User: The target is a flavodoxin from Eubacteriales, possibly a single domain of it: MKILIVFYSLEGHTKFVADVIREELDCDLLQLKPEKEIPKTGIAKFFLGGKSAIFNEKPSLKNQIPNLNGYDTIFIGTPIWAGRYTPSINTFISENKIKEKNVAFFACHGGGGSKKCFDKLQDVLKDNTILGTIDFVDSEDETEKREKVKQWISSIKIFK

The starting design is a minibinder of 64 residues: QDAEEEARRAELEKLFDEALRKAERMEREFEASPDAGDPEARKKFIEKIRMKYRPIILLISDFN

This is the structural model for those sequences.
């Protein structure tokens, strides 16, 4: 079994979860990097992240995407902006035909939107086997997040 | 129908951009104030922005 974790992270919350999953599973990481990034500081991030997510923007990525045929399982990780996955994730999903794989989703948010986000992810990736979803509130401490990841991974049948 | 949806999207983008410009002006005023160095005042400023512009964010989040 070969596992890839594909994720976007602006402020490091989603990256932390991705790193914890990698500690539990032997897997490769792909952190998506858009050509044009939104500001990390100030209030503009609250508006520009939400706007770009709601209008389904597909920024160009700096990344070279590996051949996905070599992976049986793909984890997709995203912050939740305005109830949606981020534009970089939208580009990745739109530009790579992902089908007949195991997929799992993880998301980080300030206080909501996970159901909407996961419903959309499940719909656009419906040609795959959905292993599960998990969300994290940004304010949860790192020890709690680590325990949540361990419990989640242990609950997924193919990893037992 | 596509023209109507496109016009509605353009209107929402205008509202979003206007809200951002107003919020950025408020941020510049806060950063120029004596309160900019106070972490509690900064926390309250951020909450004020989130509360003031929450309706535009909710409106747009129902668009899709």
């Amino acid at each position: 079994m070969k596992i890839l974790i594909v994720f976007y992270s602006l402020e490091g919350h989603t990256k932390f979860v991705a790193d914890v999953i990698r500690e539990e599973l032997d897997c490769d990481l792909l952190q998506l990097k858009p050509e044009k990034e939104i500001p990390k500081t100030g209030i503009a991030k609250f508006f520009l992240g939400g706007k770009s997510a709601i209008f389904n923007e597909k920024p160009s990525l700096k990344n070279q995407i590996p051949n996905l045929n070599g992976y049986d399982t793909i984890f997709i990780g995203t912050p939740i902006w305005a109830g949606r996955y981020t534009p970089s994730i939208n580009t990745f999903i739109s530009e790579n035909k992902i089908k007949e794989k195991n997929v799992a989703f993880f998301a980080c948010h300030g206080g909501g939107g996970s159901k909407k986000c996961f419903d959309k992810l499940q719909d656009v990736l419906k040609d795959n086997t959905i292993l599960g979803t998990i969300d994290f509130v940004d304010s949860e401490d790192e020890t709690e997040k680590r325990e949540k990841v361990k419990q989640w991974i242990s609950s997924i049948k193919i990893f037992k | 129908q596509d023209a109507e949806e496109e016009a509605r999207r353009a209107e929402l983008e205008k509202l979003f951009d206007e809200a951002l410009r107003k919020a950025e002006r408020m941020e510049r005023e806060f950063e120029a104030s004596p309160d900019a160095g106070d972490p509690e005042a900064r926390k309250k400023f951020i909450e004020k922005i989130r509360m003031k512009y929450r309706p535009i964010i909710l409106l747009i989040s129902d668009f899709n």

Which part of the target is the site?

Reply: It covers a largely hydrophobic helical stretch from I43 to F55, loop residues G42, N56, A82, G83 and R84, and K116 in another helix. The structures and binding effects here are presumably reasonable guesses from a prediction model, and none is measured.

User: Mutations are always in the binder, and each mutant is compared with the incumbent, the best design so far. What do F16Y and L20Y in the first helix do, with R50K and M51D in the second?

Reply: The starting design has no reliable placement, so the old residues have no contacts to describe. The mutations are predicted to boost binding greatly, and this mutant becomes the incumbent. Y16 packs against target F47, G50, K51, I54 and F55 and hydrogen-bonds to the backbone of F47 and K51. Y20 covers target A44, F47 and L48. Binder K50 rests on target F46, near the like-charged K45, while binder D51 makes no steady contact. The tyrosines plausibly anchor the binder by burying their rings, though no mutation is tested alone.

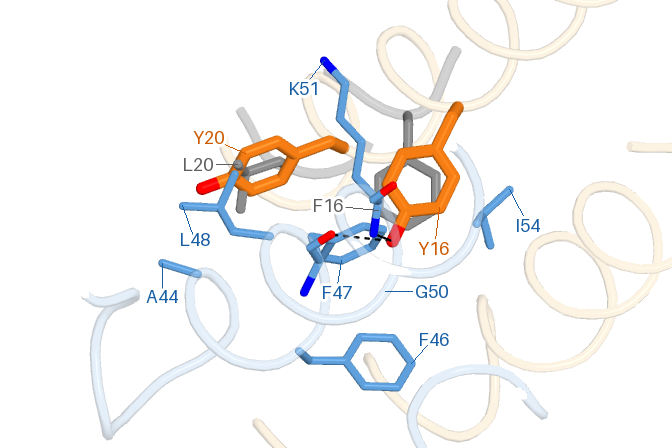
F16Y and L20Y beside target F47, L48, K51 and I54, with old side chains gray, new ones orange and target residues blue. Here and below, any dashes link polar atoms that lie close in one sampled model; only those that persist from model to model count as bonds in the text.

User: E24 grazes target I43, and D62 forms a salt bridge with target K116. What about E24L and D62Y?

Reply: Predicted affinity is about the same, and the incumbent stays. L24 still only grazes I43, and Y62 just brushes K116. The salt bridge appears dispensable, at least in this combination.

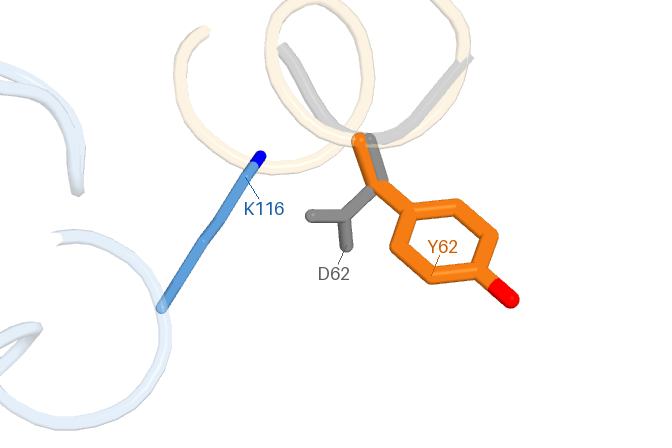
D62Y beside target K116.

User: And R9L, Y20V and N64Y?

Reply: R9 packs on target F55 and hydrogen-bonds to its backbone. Y20 covers target A44, F47 and L48, while N64 touches target I54 and F55 and hydrogen-bonds to the I54 backbone. This mutant is predicted to bind far more weakly, with no dependable pose. Losing polar contacts or shortening residue 20 could be responsible, but the effects cannot be separated.

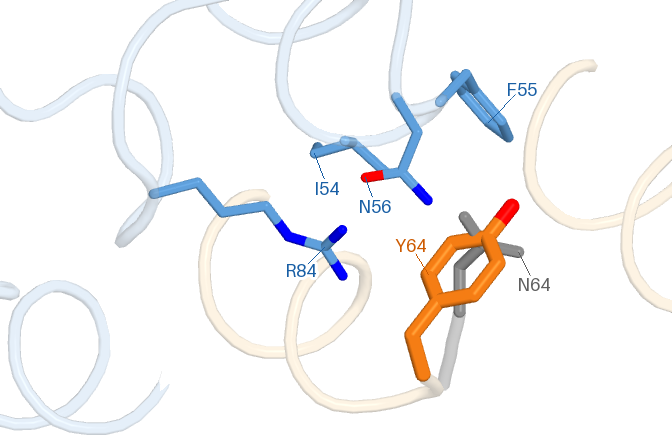
N64Y near target I54, F55, N56 and R84.

User: E27 packs on target I43. S61 touches target I54 and hydrogen-bonds with target A82, R84 and K116. How do E27Q and S61D fare?

Reply: They are expected to hurt badly, and the binder loses its defined placement. Serine is small and can both donate and accept hydrogen bonds. Aspartate's larger, charged side chain cannot donate, so it may not fit that network, although E27Q could contribute too.

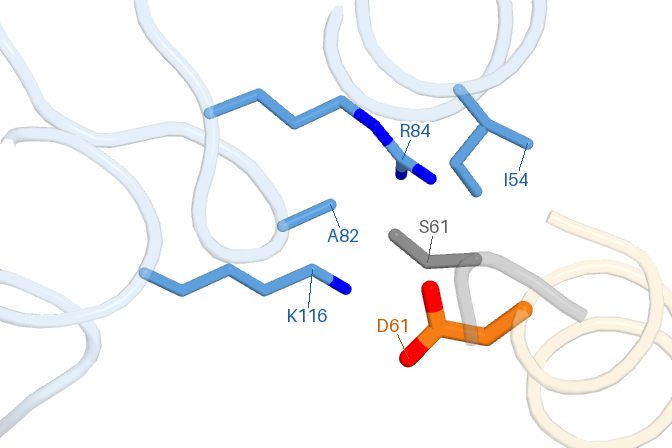
S61D among target I54, A82, R84 and K116.

User: What happens with L12F, D17N, Y20F and D62E?

Reply: L12 rests on target F55, and Y20 on target A44, F47 and L48. D17 and D62 form salt bridges with target K51 and K116, respectively. Predicted affinity decreases sharply, and no trustworthy pose emerges. The substitutions look modest, but D17N removes a charge partner for K51, which may matter alongside the altered packing.

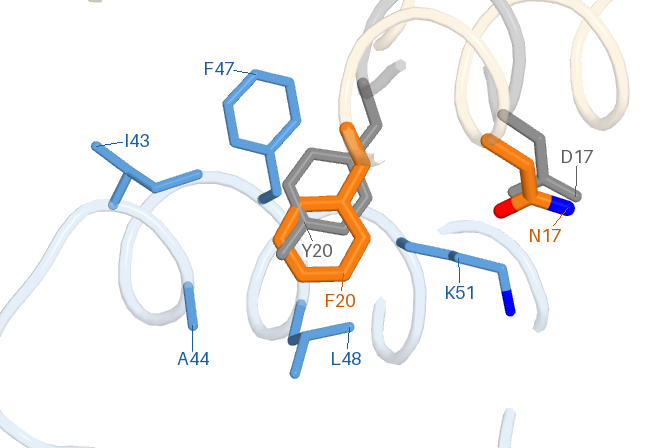
Y20F and D17N near target A44, F47, L48 and K51.

User: E13 packs on target K51 and F55, and both E13 and D17 pair with the K51 charge. Y53 touches target F47, and I60 skims target I54 and F55. What follows from E13M, D17N, Y53H and I60V?

Reply: The set is predicted to diminish binding severely, leaving the placement uncertain. Both acids facing K51 are gone, which is a plausible cause. Histidine also offers F47 a smaller, more polar ring.

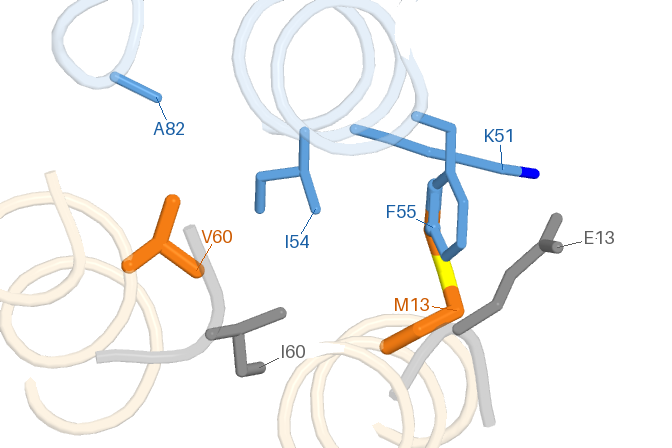
E13M and I60V near target K51, I54, F55 and A82.

User: What about R9W, L12I and E13Q?

Reply: All three old residues pack on target F55. R9 also bonds to its backbone, and E13 pairs with target K51. Much weaker binding is predicted, without a convincing pose. Glutamine keeps the shape of glutamate but drops its charge, while tryptophan and branched isoleucine may fit poorly around F55.

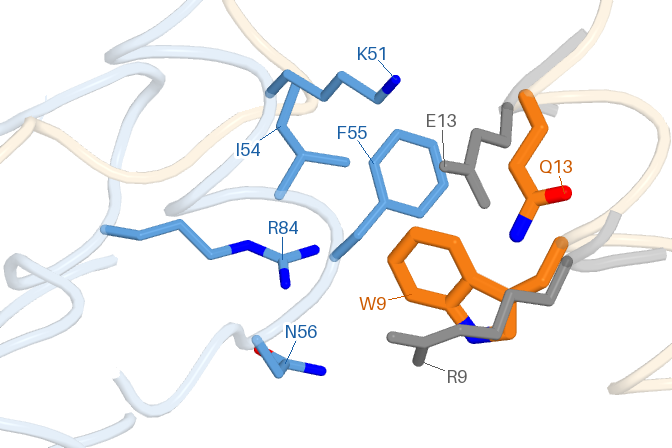
E13Q and R9W near target K51, I54 and F55, with the mutant laid onto the incumbent's pose.

User: Neither R8 nor E31 contacts the target steadily. What do R8N and E31D do?

Reply: They are expected to enhance affinity, and the mutant takes over as incumbent. The new residues make no steady contact either, though binder I46 now packs on target G42. A small shift of the helices is possible, but the contacts do not really explain the gain.

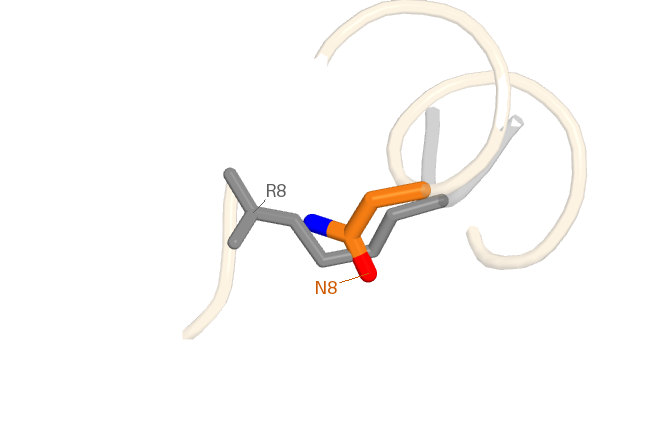
R8N, with no target residue near enough to draw.

User: Next are D2E, E13R and E18A.

Reply: D2 and E18 have no steady target contacts, whereas E13 packs on target K51 and F55 and forms a salt bridge with K51. The mutant is predicted to bind more weakly. R13 still touches F55 but puts a positive charge beside K51, and binder R9 loses its hydrogen bond to the F55 backbone. Replacing attraction with repulsion is the likeliest cost.

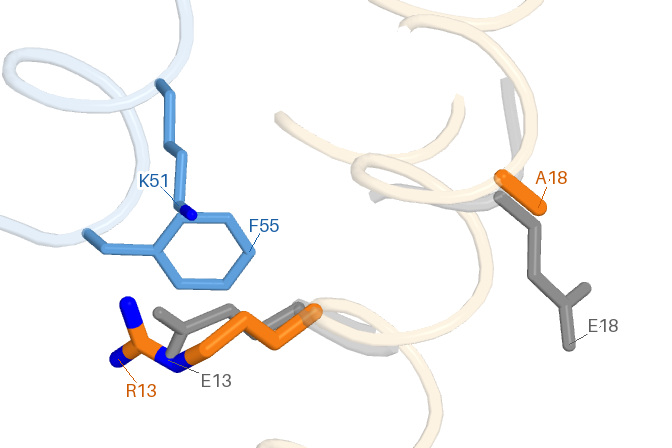
E13R and E18A, with target K51 and F55.

User: How does E13R fare with E47D and I60V?

Reply: In the incumbent, E13 pairs with target K51, binder E47 has no steady contact, and I60 skims target I54 and F55. Here predicted affinity decreases steeply. R13 again sits by K51, while D47 and V60 behave like their predecessors. Binder R9 loses its backbone bond, S61 stops packing on target A82, and binder K50 moves away from target K45. Repulsion at 13 fits both mutants, though the contacts leave the larger drop unexplained.

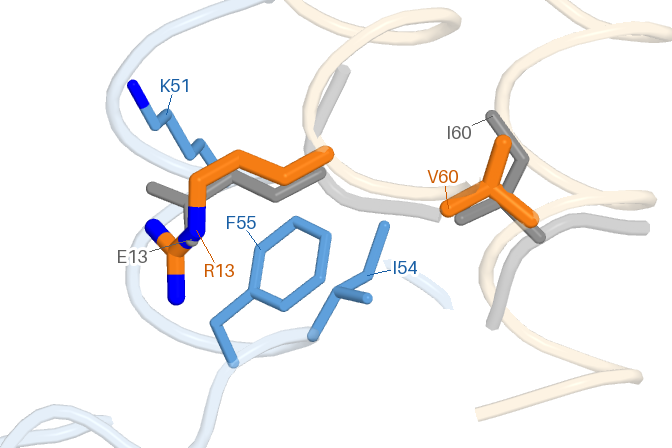
E13R and I60V near target K51, I54 and F55.

User: E24 grazes target I43, and binder I46 packs on target G42. What about E24Q and I46M?

Reply: Binding is expected to stay roughly level, so the incumbent remains. Q24 packs on I43, M46 reaches both G42 and I43, and binder K50 is no longer close to target K45. Extra contact at this edge apparently buys little.

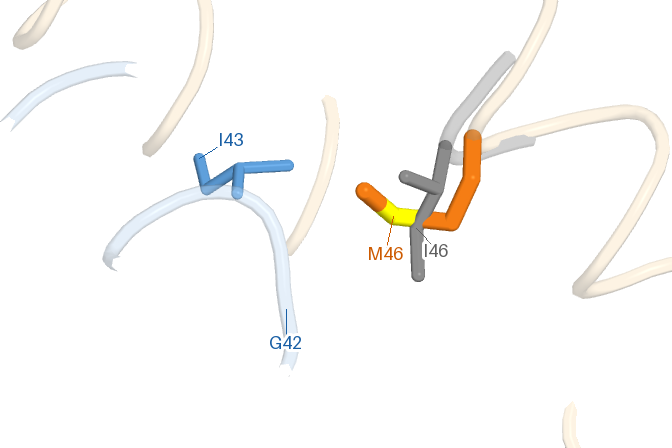
I46M beside target G42 and I43.

User: And D2E, L12M and N64L?

Reply: D2 has no steady contact. L12 and N64 both pack on target F55, and N64 hydrogen-bonds to the backbone of target I54. This mutant is predicted to bind more tightly and becomes the incumbent. L64 packs on F55, M12 only brushes it, and E2 remains out of contact. The bond to I54 goes, as do binder R9's backbone bond and binder I46's contact with target G42. Leucine may suit the phenyl ring better than asparagine does, but its share is not isolated.

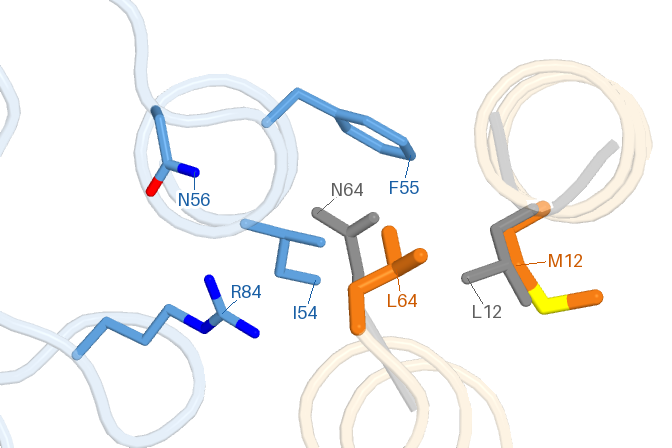
N64L and L12M around target I54, F55, N56 and R84.

User: S61 packs on target I54 and A82 and hydrogen-bonds with A82 and target R84 and K116. D62 pairs with K116. What do S61D and D62Q do?

Reply: They are expected to reduce affinity greatly. D61 keeps I54 and forms salt bridges with R84 and K116, but serine's hydrogen-bond network is lost. Q62 has no steady contact, and binder L58 leaves A82, although R9 regains its backbone bond. Both mutants carrying S61D fare badly, suggesting that a close fit matters more here than opposite charge.

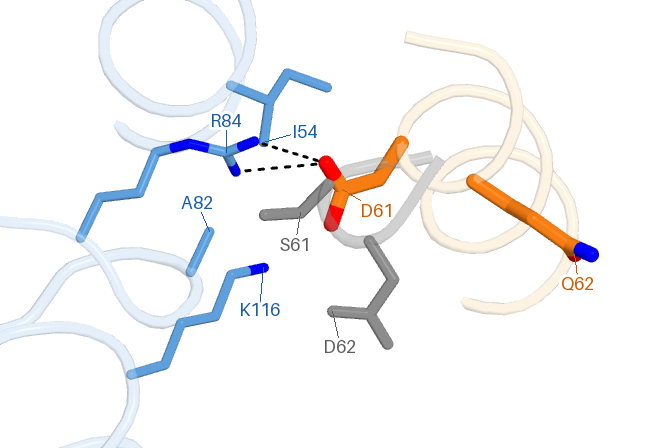
S61D and D62Q near target I54, A82, R84 and K116.

User: What comes of R9K, A19S and Y20Q?

Reply: R9 packs on target F55, A19 skims target F47, and Y20 covers F47 along with target A44 and L48. Little change in affinity is predicted, and the incumbent holds. K9 and S19 keep the old contacts, while Q20 keeps only F47. Position 20 therefore seems not to require a ring, as a fairly long polar side chain can serve.

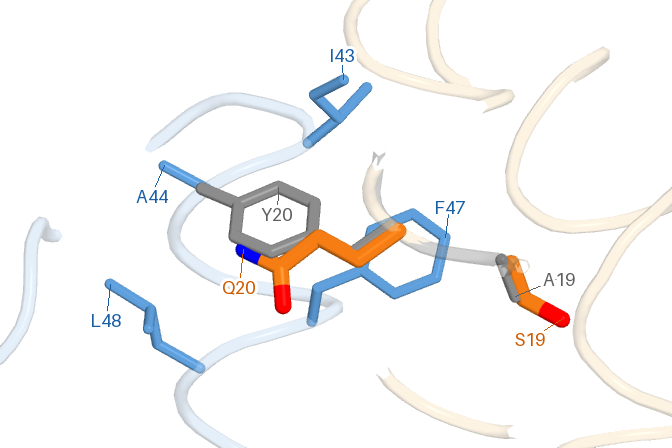
Y20Q and A19S near target I43, A44, F47 and L48.

User: Y20 covers target A44, F47 and L48, and I57 packs on target F46 and F47. How about Y20F and I57L?

Reply: The pair is predicted to diminish binding. Both new residues keep the same partners, but binder S61 stops packing on target A82. Position 20 may prefer a polar tip, which tyrosine and glutamine share, or L57 may nudge the second helix. The contacts do not settle it.

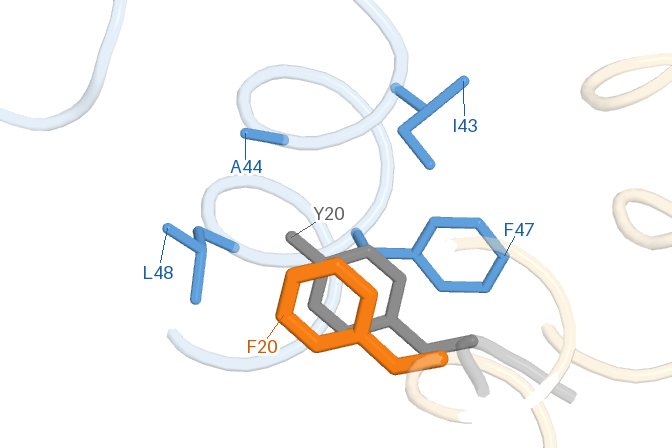
Y20F beside target I43, A44, F47 and L48.

User: What about Y16Q, A19T, E27Y and R54L?

Reply: Y16 lies against target F47, G50, K51, I54 and F55, with backbone hydrogen bonds to F47 and K51. A19 skims F47, E27 packs on target I43, and binder R54 brushes target F46. Predicted affinity falls a long way, and no reliable pose remains. Glutamine probably cannot fill the space of the central tyrosine, though the other mutations may add to the loss.

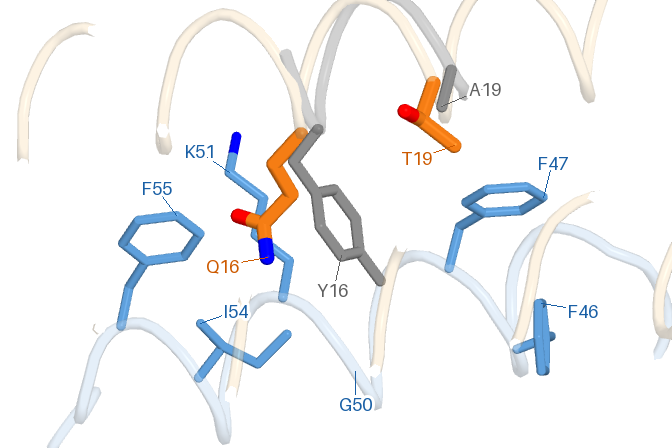
Y16Q and A19T near target F47, G50, K51, I54 and F55, with the mutant overlaid on the incumbent's pose.

User: And Y16Q with D17Y, E24V and I57L?

Reply: Besides Y16's central contacts, these affect D17's salt bridge with target K51, E24's light touch on target I43, and I57's packing on target F46 and F47. The combination is expected to hurt greatly, again leaving the pose unresolved. That fits an anchoring role for Y16, but a K51 partner disappears as well.

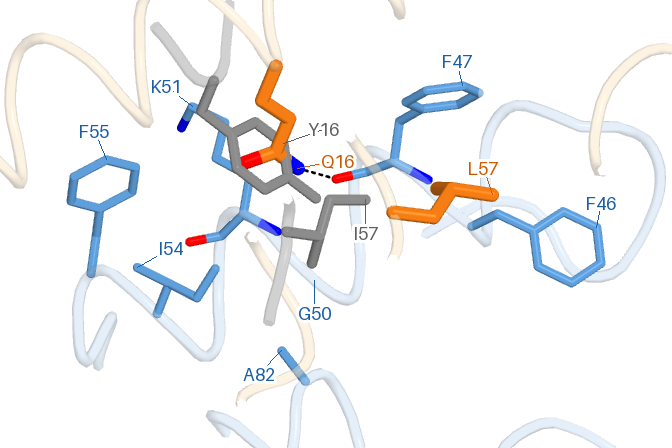
Y16Q and I57L among target F46, F47, G50, K51, I54 and F55.

User: M12 brushes target F55, E27 packs on target I43, and D62 pairs with target K116. Binder K50 rests on target F46 near K45. What do M12L, E27P, K50R and D62S do?

Reply: The mutant is predicted to bind much more weakly. L12 packs on F55, P27 and R50 keep the old contacts, and S62 only grazes K116. Binder R9 regains its backbone bond and I46 reaches target I43, but binder I49 leaves target F47 and S61 stops packing on target A82. Proline may distort the first helix, since it lacks the backbone hydrogen that helical bonding needs.

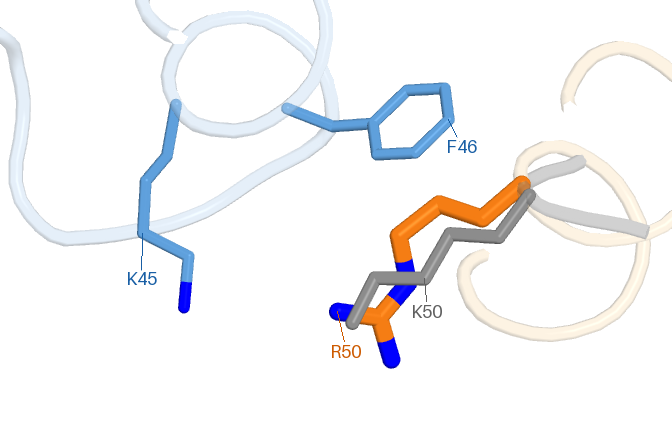
K50R beside target K45 and F46.

User: How do I49T, L58R and D62K fare?

Reply: I49 packs on target I43 and F47, L58 on target A82, and D62 pairs with target K116. A large decrease in affinity is predicted. T49 keeps only I43, R58 has no steady contact, and K62 just skims K116, although binder I46 gains target G42 and I43. The likely costs are lost hydrophobic packing and added positive charge near an already positive patch.

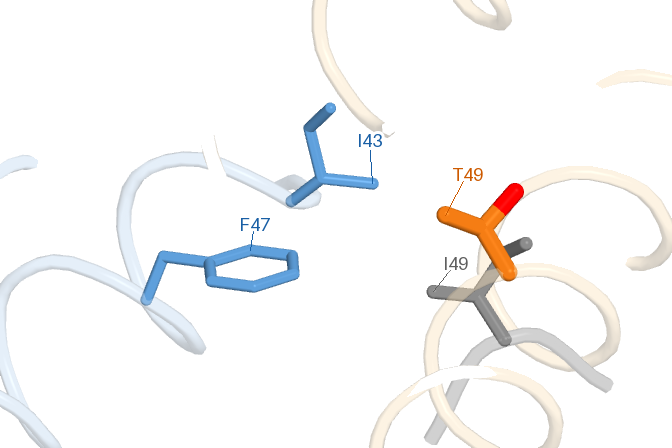
I49T beside target I43 and F47.

User: Which design comes out best overall?

Reply: It is the incumbent carrying D2E, R8N, L12M, F16Y, L20Y, E31D, R50K, M51D and N64L. It has a confidently modelled interface and is predicted to bind far more tightly than the start: QEAEEEANRAEMEKLYDEAYRKAERMEREFDASPDAGDPEARKKFIEKIKDKYRPIILLISDFL

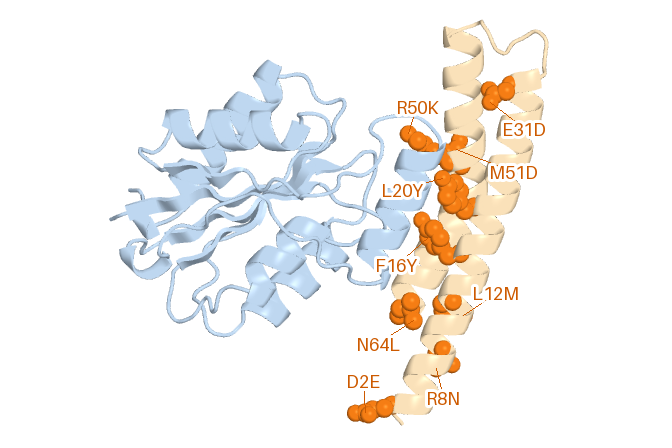
The final complex, with the target pale blue, the binder pale orange and side chains that differ from the start as orange spheres.

User: What does this target want from a binder?

Reply: The predictions favor covering its hydrophobic helix, especially target F47 and F55, while matching nearby polar groups. On the binder, that means tyrosine at 16 for packing and backbone hydrogen bonds, acids at 13 and 17 facing target K51, and a small serine at 61 among target A82, R84 and K116. They also favor tyrosine or glutamine at 20, a long basic side chain at 9, and hydrophobic residues at 49, 57, 58 and 64, with tyrosine at 53. Binder positions 24 and 46 look tolerant, and the salt bridge from 62 seems optional.

They disfavor positive charge at 13, aspartate at 61, loss of the ring at 16, proline within the first helix, and polar replacements at 49 and 58. Because mutations always come in groups, each preference is an inference, best supported where different mutants agree.